The target is a bacterial four helix bundle protein: MQGGYKDLIVWQKAKGFCVNIYKLTELFPDSEKFGLISQLRRASVSIPSNIAEGSKRNTTKDQKQFYAIAYGSGAEIETQLEISKELFSSLRLNIENLENDLVEIMKMLNKLRTTN

The starting antibody Fv, numbered sequentially along its heavy (HC) and light (LC) chains, is: VH: EVQLQESGPSLVKPSQTLSLTCSVTGDSITSGHWSWIRKFPGNKLEYMGYISSDGSTTYHPSLKSRISITRDTSKNQYYLQLNSVTTEDTATYYCARFAGYYWGQGTSVTVSS VL: DIVLTQSPATLSVTPGDSVSLSCRASQSDGFTHHWYQQKSHESPRLLIKYFGILESGIPSRFSGSGSGTDFTLSINSVETEDFGMYFCQQSYGQLITFGGGTKLEIK

The predicted pose of the binder on its target:
Amino acid sequence: MQGGYKDLIVWQKAKGFCVNIYKLTELFPDSEKFGLISQLRRASVSIPSNIAEGSKRNTTKDQKQFYAIAYGSGAEIETQLEISKELFSSLRLNIENLENDLVEIMKMLNKLRTTN
Amino acid sequence: EVQLQESGPSLVKPSQTLSLTCSVTGDSITSGHWSWIRKFPGNKLEYMGYISSDGSTTYHPSLKSRISITRDTSKNQYYLQLNSVTTEDTATYYCARFAGYYWGQGTSVTVSS
Amino acid sequence: DIVLTQSPATLSVTPGDSVSLSCRASQSDGFTHHWYQQKSHESPRLLIKYFGILESGIPSRFSGSGSGTDFTLSINSVETEDFGMYFCQQSYGQLITFGGGTKLEIK
């Protein structure tokens, strides 16, 4: 069906956020290729992926389970961004811009995973 | 919806301290980062600084000796204090969510004897 | 110093025209470039973030593009509510800075 999860605001924001995590991590040192770069990218891909999968599920209970997985990936990223700010102080403002975007995504996911 | 509202004096004498309050509704000020931005006559915007979710502060280097941003989480308010003002501090002052994702209405402040 | 140079300073157009506003940064971190609109007697509002991502509720006639040090705000078929000031913004190191603005006015 056209317009399914791609019409969801939270999916659109999560996809854009994921792209921006990839752009941010291009500025990380190559020594983090298999560390923070890999971890941030994987967790950021997980958010829009689980929103999309949840939207395809038949029951509200199944949908909320996928939204909870997306929410957990967001919490993982919150921690990884705090670590990244401490390690890469020249990127602090870039990271804090993305933290602001993540706050909004996390509010939307919290509503989706808890609202009947 | 996140809403921000500035309050404080519209006239301050040179050498005094400018004190402004930002009242935030629709979100906790411990969630995200909160800033002060001002617009000078002639439409120039200056990002003055911000208070982080954890209470730490970051200031524009040109203001660092005169500026203080503090908060009261129980009132969901944060504050600007700008010491030793001059006529060059005449501006419209805005509180904002971090880079400017949400803005208050702005408050016009004139520094004049 | 990080300088954002916006051009033109003033752009006079008739509703229905399509326009482009330019912003050039003296340095760039590669992706944190935002655009704000401020209409007369209003507060600024965020239009576009990260070069080209439209904020919710912003009409699709607005678009952004660019990379590195050069970025552009485009308005396809200007409407009367679009007149006002437009500011670009960039984050670099520990500084958030704004451009000098472009005034979009009716003529």

All structures and binding effects here are computed, and only experiments could confirm them.

## Candidate 1: Histidines on both chains

HC H33N, LC H34Y and LC L95R together are predicted to impair binding severely compared with the starting design. HC His33 rests against target Glu96 and hydrogen-bonds to target Glu99, while LC His34 hydrogen-bonds to target Asn97. Neither replacement keeps its bond, perhaps because asparagine is too short and tyrosine too long. LC Arg95, like the leucine before it, only grazes the target. The starting sequence remains the working design.

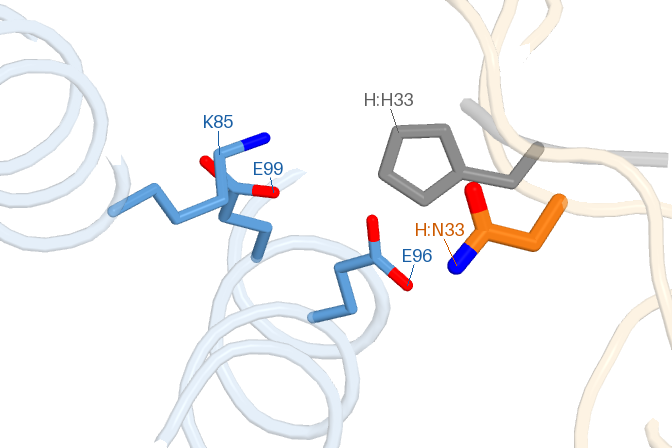
HC H33N near target Lys85, Glu96 and Glu99, with the old side chain gray, the new one orange and target residues blue. Each close-up shows one of several predicted models, with close polar atoms joined by dashes; only those that persist from model to model count as bonds in the text.

## Candidate 2: Arginine to asparagine

Combining HC T58W, HC R97N and LC S56D is expected to reduce affinity. HC Arg97 forms a salt bridge with target Glu104 and a hydrogen bond with target Asn100, and the short, neutral asparagine makes neither. HC Trp58 gains contact with target Leu93, apparently too little to compensate, while LC Asp56 stays at the fringe.

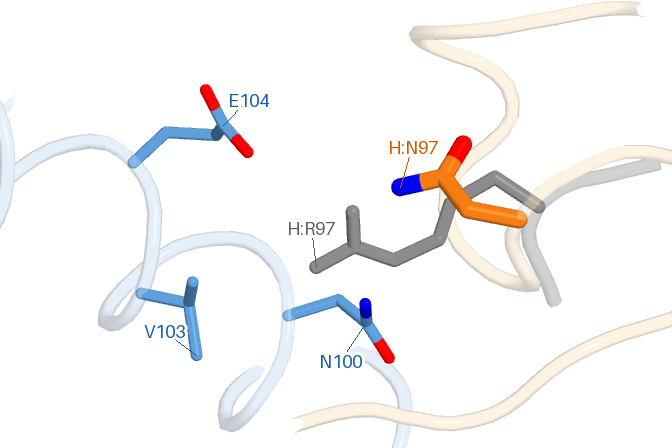
HC R97N beside target Asn100, Val103 and Glu104.

## Candidate 3: Moving a charge in CDR-L1

LC D29N, LC F31E and LC L95M are predicted to impair binding sharply. LC Phe31 lies across target Leu24, Leu27 and Leu98, also touching target Asn20, Lys23 and Asn94. Glutamate finds no lasting contact there, plausibly because a charged group suits leucines poorly. LC Asn29 also loses the aspartate's hydrogen bond to target Asn94, and LC Met95 remains peripheral.

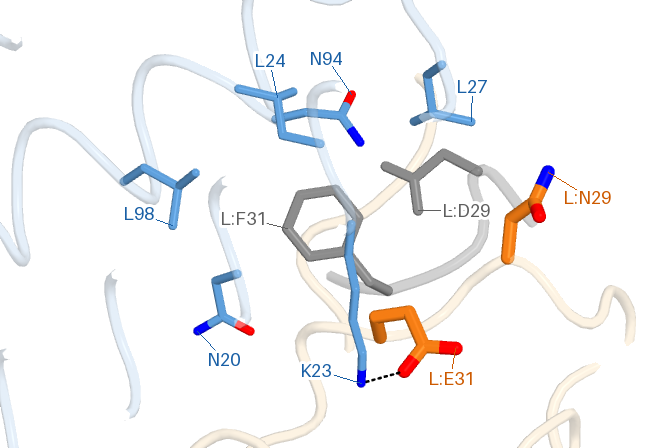
LC F31E and LC D29N with target Asn20, Lys23, Leu24, Leu27, Asn94 and Leu98.

## Candidate 4: Arginine to tryptophan

With HC R97W, LC D29E and LC Y92M, affinity is expected to be greatly reduced. Tryptophan leans on target Asn100 but has no charge to pair with target Glu104, as HC Arg97 does. LC Glu29 loses the bond to target Asn94 despite remaining acidic, which suggests that length matters there. LC Met92 gives up a faint contact with target Leu93.

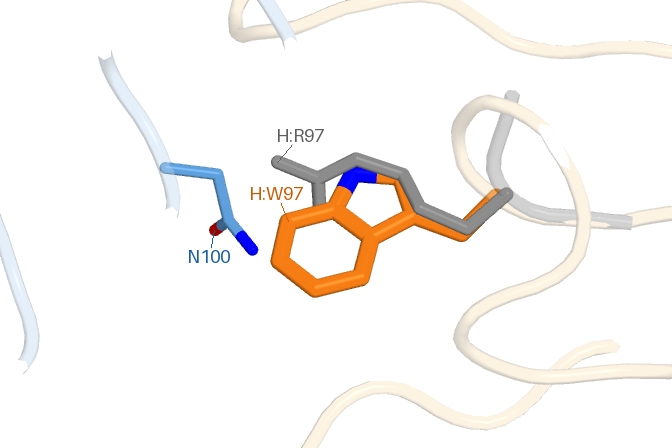
HC R97W near target Asn100, with the old binder laid onto the new pose.

## Candidate 5: Position 50 on both chains

HC Y50W, LC Y50K and LC S56N are predicted to impair binding heavily. In the working design, HC Tyr50 sits against target Leu93 and hydrogen-bonds to target Glu96. LC Tyr50 touches target Asn20 and Leu98 and bonds to target Asp101 and the backbone of target Asn97. Tyrosine's mix of ring and hydroxyl may be hard to replace, but this candidate cannot be placed reliably on the target, so its contacts are unknown.

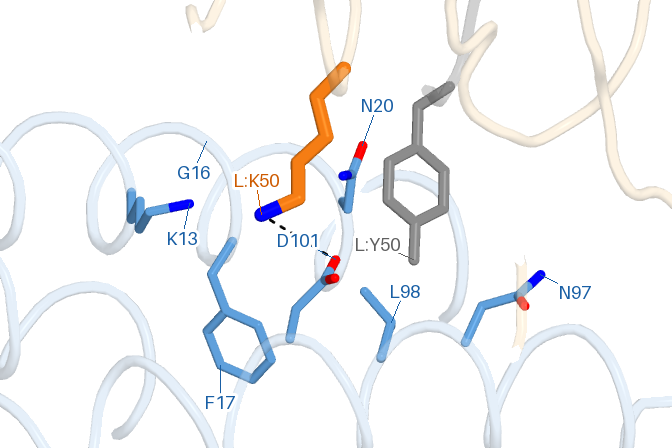
LC Y50K among target Lys13, Gly16, Phe17, Asn20, Asn97, Leu98 and Asp101.

## Candidate 6: Rings to positive charges

The set HC Y50R, HC S56L and HC F98K is expected to reduce affinity drastically. HC Tyr50 and HC Phe98 both press against target Leu93 and Glu96, whereas HC Ser56 hardly reaches the target. Positive charges might seem a natural match for that glutamate, yet no dependable binding arrangement emerges. Flexible, charged side chains may be poor substitutes for flat rings here.

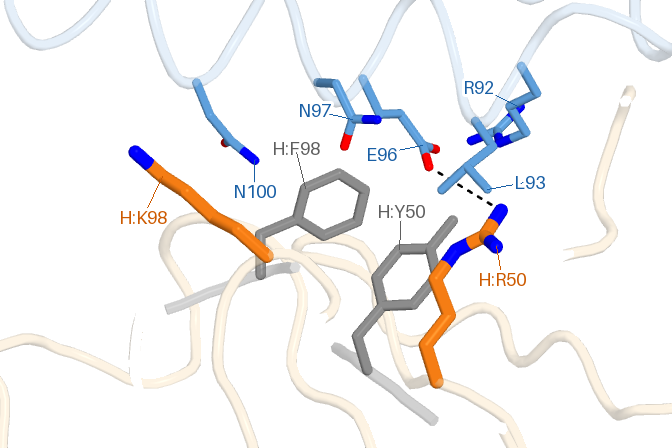
HC F98K and HC Y50R with target Arg92, Leu93, Glu96, Asn97 and Asn100.

## Candidate 7: Leucine in CDR-L1

For LC F31L, LC Y92Q and LC L95R, the prediction is greatly impaired binding. LC Tyr92 and LC Leu95 only brush target Leu93, making the loss of LC Phe31 the likeliest cause. Leucine is hydrophobic too, but lacks the ring's broad face. The modelled complex is too uncertain to confirm that explanation.

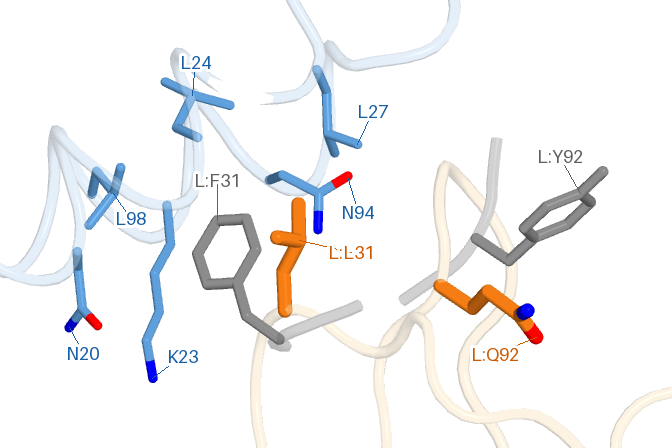
LC F31L and LC Y92Q alongside target Asn20, Lys23, Leu24, Leu27, Asn94 and Leu98.

## Candidate 8: Larger residues in CDR-H2

HC Y50W, HC S52M and LC S56G are expected to reduce affinity steeply. Both serines make only glancing contacts, while HC Tyr50 hydrogen-bonds to target Glu96. Removing its hydroxyl and adding bulk at neighboring HC positions may spoil the fit, though there is no trustworthy model of the new contacts.

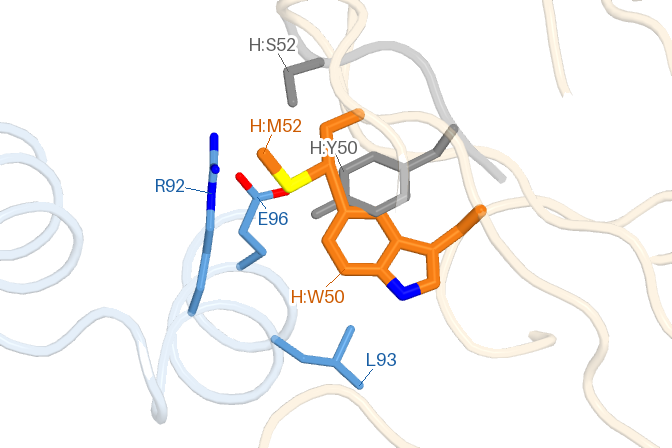
HC Y50W and HC S52M near target Arg92, Leu93 and Glu96.

## Candidate 9: CDR-H1 and the end of CDR-H3

Together, HC D27E, HC Y101Q and HC Y102T are predicted to impair binding. HC Glu27 preserves the salt bridge to target Lys107 and adds packing. HC Gln101 hydrogen-bonds to target Asn100 but gives up the tyrosine's packing there and its bond to target Asn97. HC Thr102 loses a light touch on target Glu104. The missing tyrosines are thus the likelier cost.

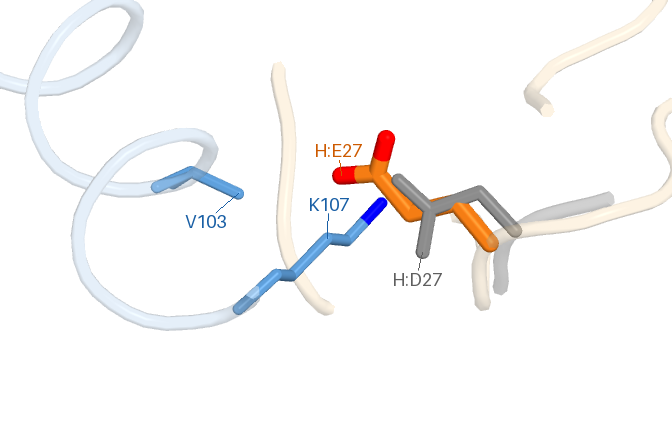
HC D27E beside target Val103 and Lys107.

## Candidate 10: Redistributing aromatic rings

A large reduction in affinity is expected from HC S56Y, HC F98Y and LC F31A. Alanine is probably too small to cover the target leucines beneath LC Phe31. HC F98Y also adds a hydroxyl to a ring already lying against the target. With no credible placement for this candidate, their effects remain unresolved.

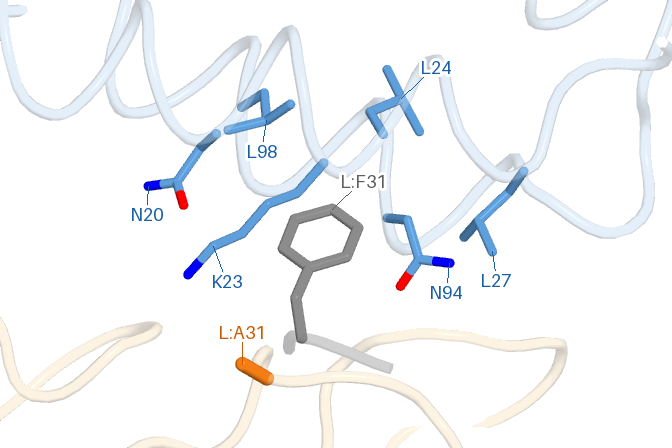
LC F31A, laid onto the earlier design's pose, with target Asn20, Lys23, Leu24, Leu27, Asn94 and Leu98.

## Candidate 11: Replacing hydroxyl groups

HC S52R, HC Y102F and LC T32I are predicted to impair binding. Where serine barely reaches, HC Arg52 forms a salt bridge with target Glu96, but it also approaches the positive target Arg92. LC Ile32 packs against target Asn94 and Asn97 without the threonine's hydrogen bond to the former. HC Phe102 makes no stable contact, and HC His33 loses its bond to target Glu99. Repulsion and lost bonds may outweigh the new bridge.

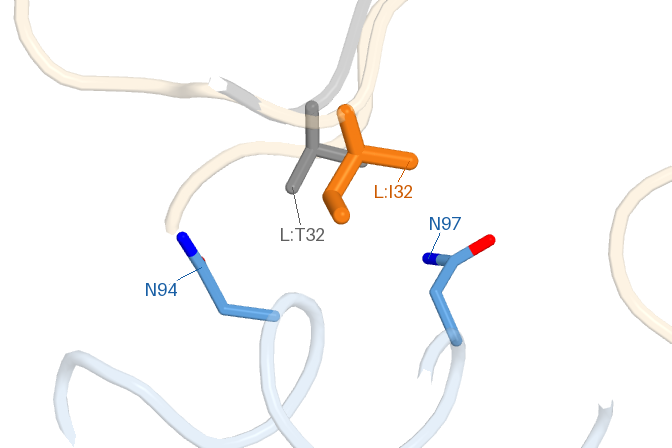
LC T32I next to target Asn94 and Asn97.

## Candidate 12: Small residues in CDR-H1 and CDR-H2

The combination of HC G32Y, HC S52N and HC S53R is expected to enhance affinity. The original residues have little or no target contact. Now HC Tyr32 lies against target Asn100, Val103 and Glu104, and HC Arg53 forms a salt bridge with target Glu82. HC Asn52 hydrogen-bonds to target Glu96 without putting a positive charge beside target Arg92.

The benefit plausibly comes from adding contacts while leaving established ones intact, although no single change can be credited. This candidate becomes the working design.

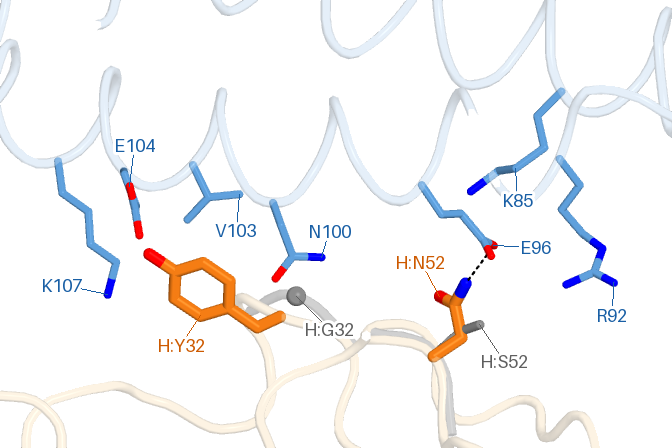
HC G32Y and HC S52N with target Lys85, Arg92, Glu96, Asn100, Val103, Glu104 and Lys107.

## Candidate 13: Exchanging polar rings

Against the new working design, HC H33F, HC T58V and LC Y50T are predicted to impair binding severely. Phenylalanine cannot reproduce the hydrogen bond from HC His33 to target Glu99. Threonine probably cannot span target Asn20, Leu98 and Asp101 as LC Tyr50 does. Both are inferences from the old contacts, since the new complex has no reliable geometry.

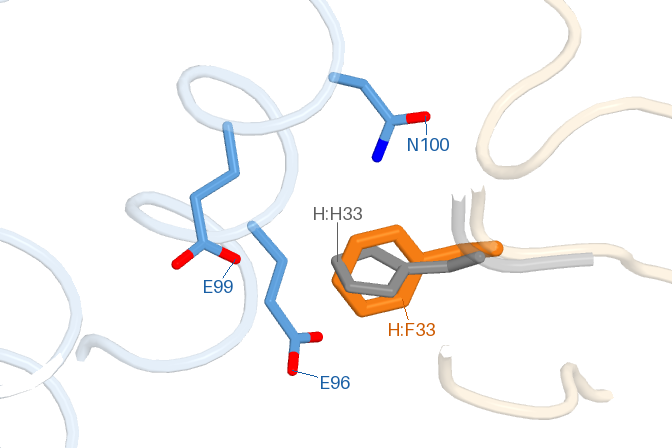
HC H33F near target Glu96, Glu99 and Asn100.

## Candidate 14: The hydrophobic contacts

HC F98G, LC F31Y and LC I96V are expected to reduce affinity greatly. Glycine removes the ring that rests on target Leu93, Glu96, Asn97 and Asn100, and the shorter LC Val96 scarcely reaches target Leu93. LC Tyr31 keeps only target Leu27 from the phenylalanine's broad footprint. Its hydroxyl may fit poorly, or the other changes may shift the binder, as the lost bridge from HC Arg53 to target Glu82 suggests.

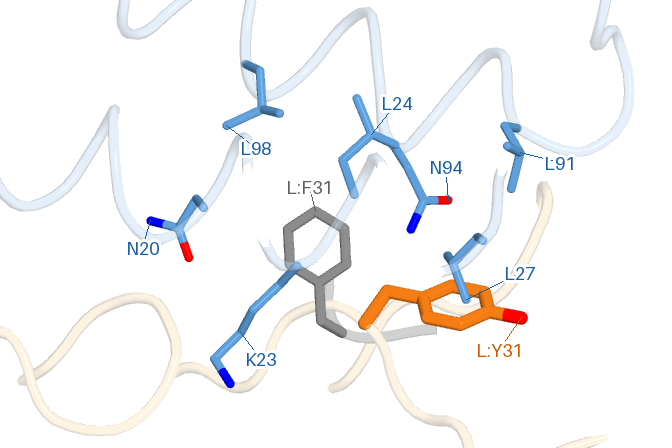
LC F31Y among target Asn20, Lys23, Leu24, Leu27, Leu91, Asn94 and Leu98.

## Candidate 15: Charged and polar residues at the rim

HC S31D, LC G30R and LC I53Q are predicted to improve binding. Each replaces a residue that only skims the target. HC Asp31 forms a salt bridge with target Lys107, and LC Arg30 lies against target Leu27. LC Gln53 hydrogen-bonds to target Asn20 and the backbone of target Gly16, which an isoleucine side chain cannot do.

Elsewhere, HC Tyr101 switches its hydrogen bond from target Asn97 to target Asp101, and LC Lys49 loses its salt bridge to that aspartate. The gains appear to outweigh the losses, and all three changes join the working design.

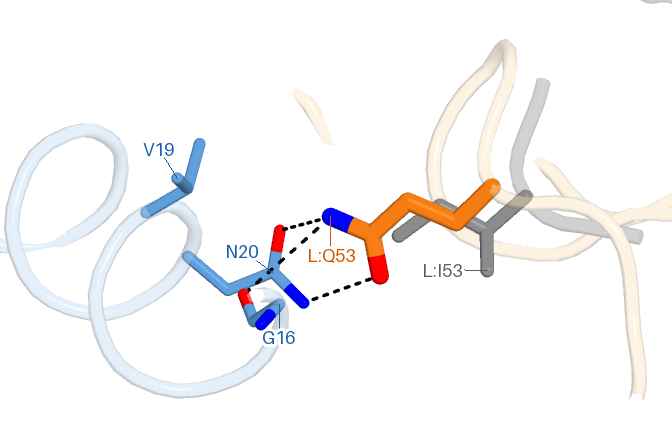
LC I53Q beside target Gly16, Val19 and Asn20.

## Candidate 16: Other rim positions

With HC T58V, LC S56F and LC Y92N, predicted affinity is essentially unchanged. LC Phe56 settles against target Ile9, and LC Asn92 gains a hydrogen bond to target Asn94. However, HC Val58 loses the bond that threonine now makes to target Arg92, and LC Ile96 loses its packing with target Leu93. These effects may cancel, and the working design stays as it is.

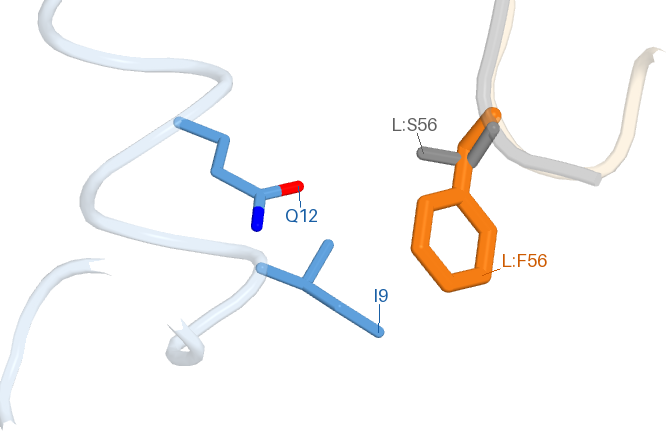
LC S56F near target Ile9 and Gln12.

## Candidate 17: Phenylalanines on both chains

HC F98I, LC F31N and LC G93E are expected to reduce affinity sharply. HC Ile98 still touches target Glu96 but trades target Asn97 for target Leu93. The small, polar LC Asn31 leaves the target's leucine patch altogether, probably the larger loss. A new contact between LC Glu93 and target Ser90 does not appear to make up for it.

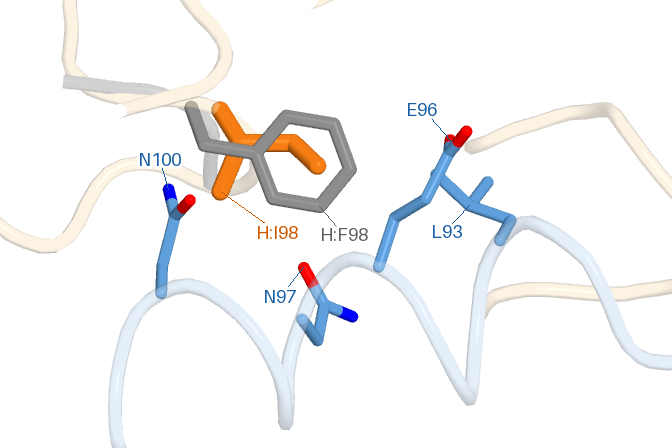
HC F98I with target Leu93, Glu96, Asn97 and Asn100.

## What the predictions favor

The best design is candidate 15, which carries HC S31D, G32Y, S52N and S53R, plus LC G30R and I53Q. It is predicted to bind far better than the start, and its sequence is: VH: EVQLQESGPSLVKPSQTLSLTCSVTGDSITDYHWSWIRKFPGNKLEYMGYINRDGSTTYHPSLKSRISITRDTSKNQYYLQLNSVTTEDTATYYCARFAGYYWGQGTSVTVSS VL: DIVLTQSPATLSVTPGDSVSLSCRASQSDRFTHHWYQQKSHESPRLLIKYFGQLESGIPSRFSGSGSGTDFTLSINSVETEDFGMYFCQQSYGQLITFGGGTKLEIK

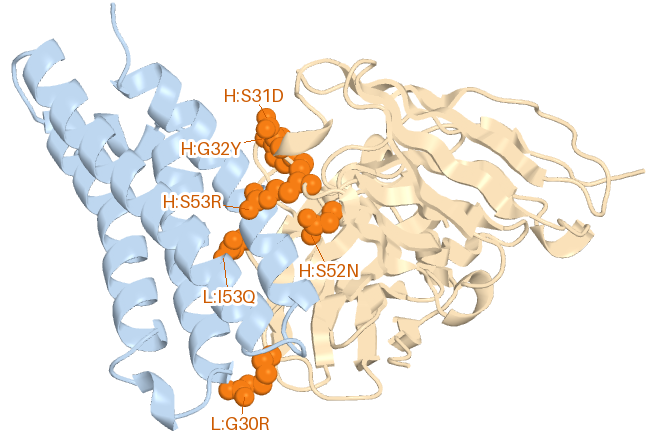
The final complex, with the target pale blue, the binder pale orange and side chains that differ from the start as orange spheres.

The predictions favor keeping an aromatic core: LC Phe31 on target Leu24, Leu27 and Leu98; HC Phe98 on target Glu96 and Asn97; and HC Tyr50 and LC Tyr50 bonding to target Glu96 and Asp101, respectively. Around it, they favor HC Arg97 opposite target Glu104, and hydrogen-bonding side chains at HC His33, HC Tyr101, LC Thr32 and LC His34.

The predicted gains come at positions that start with little contact. The favored set has an acid at HC 31 for target Lys107, a ring at HC 32 for target Asn100 and Val103, and a positive charge at HC 53 for target Glu82 and Glu99. It also has neutral amides at HC 52 and LC 53 for hydrogen bonds, and a long side chain at LC 30 to reach target Leu27.

The predictions argue against shrinking or charging the core rings, replacing HC Arg97, or placing a positive charge next to target Arg92. Even ring-for-ring swaps in the core occur only in candidates with much weaker predicted binding. Because every candidate combines several changes, these preferences for individual positions remain inferences.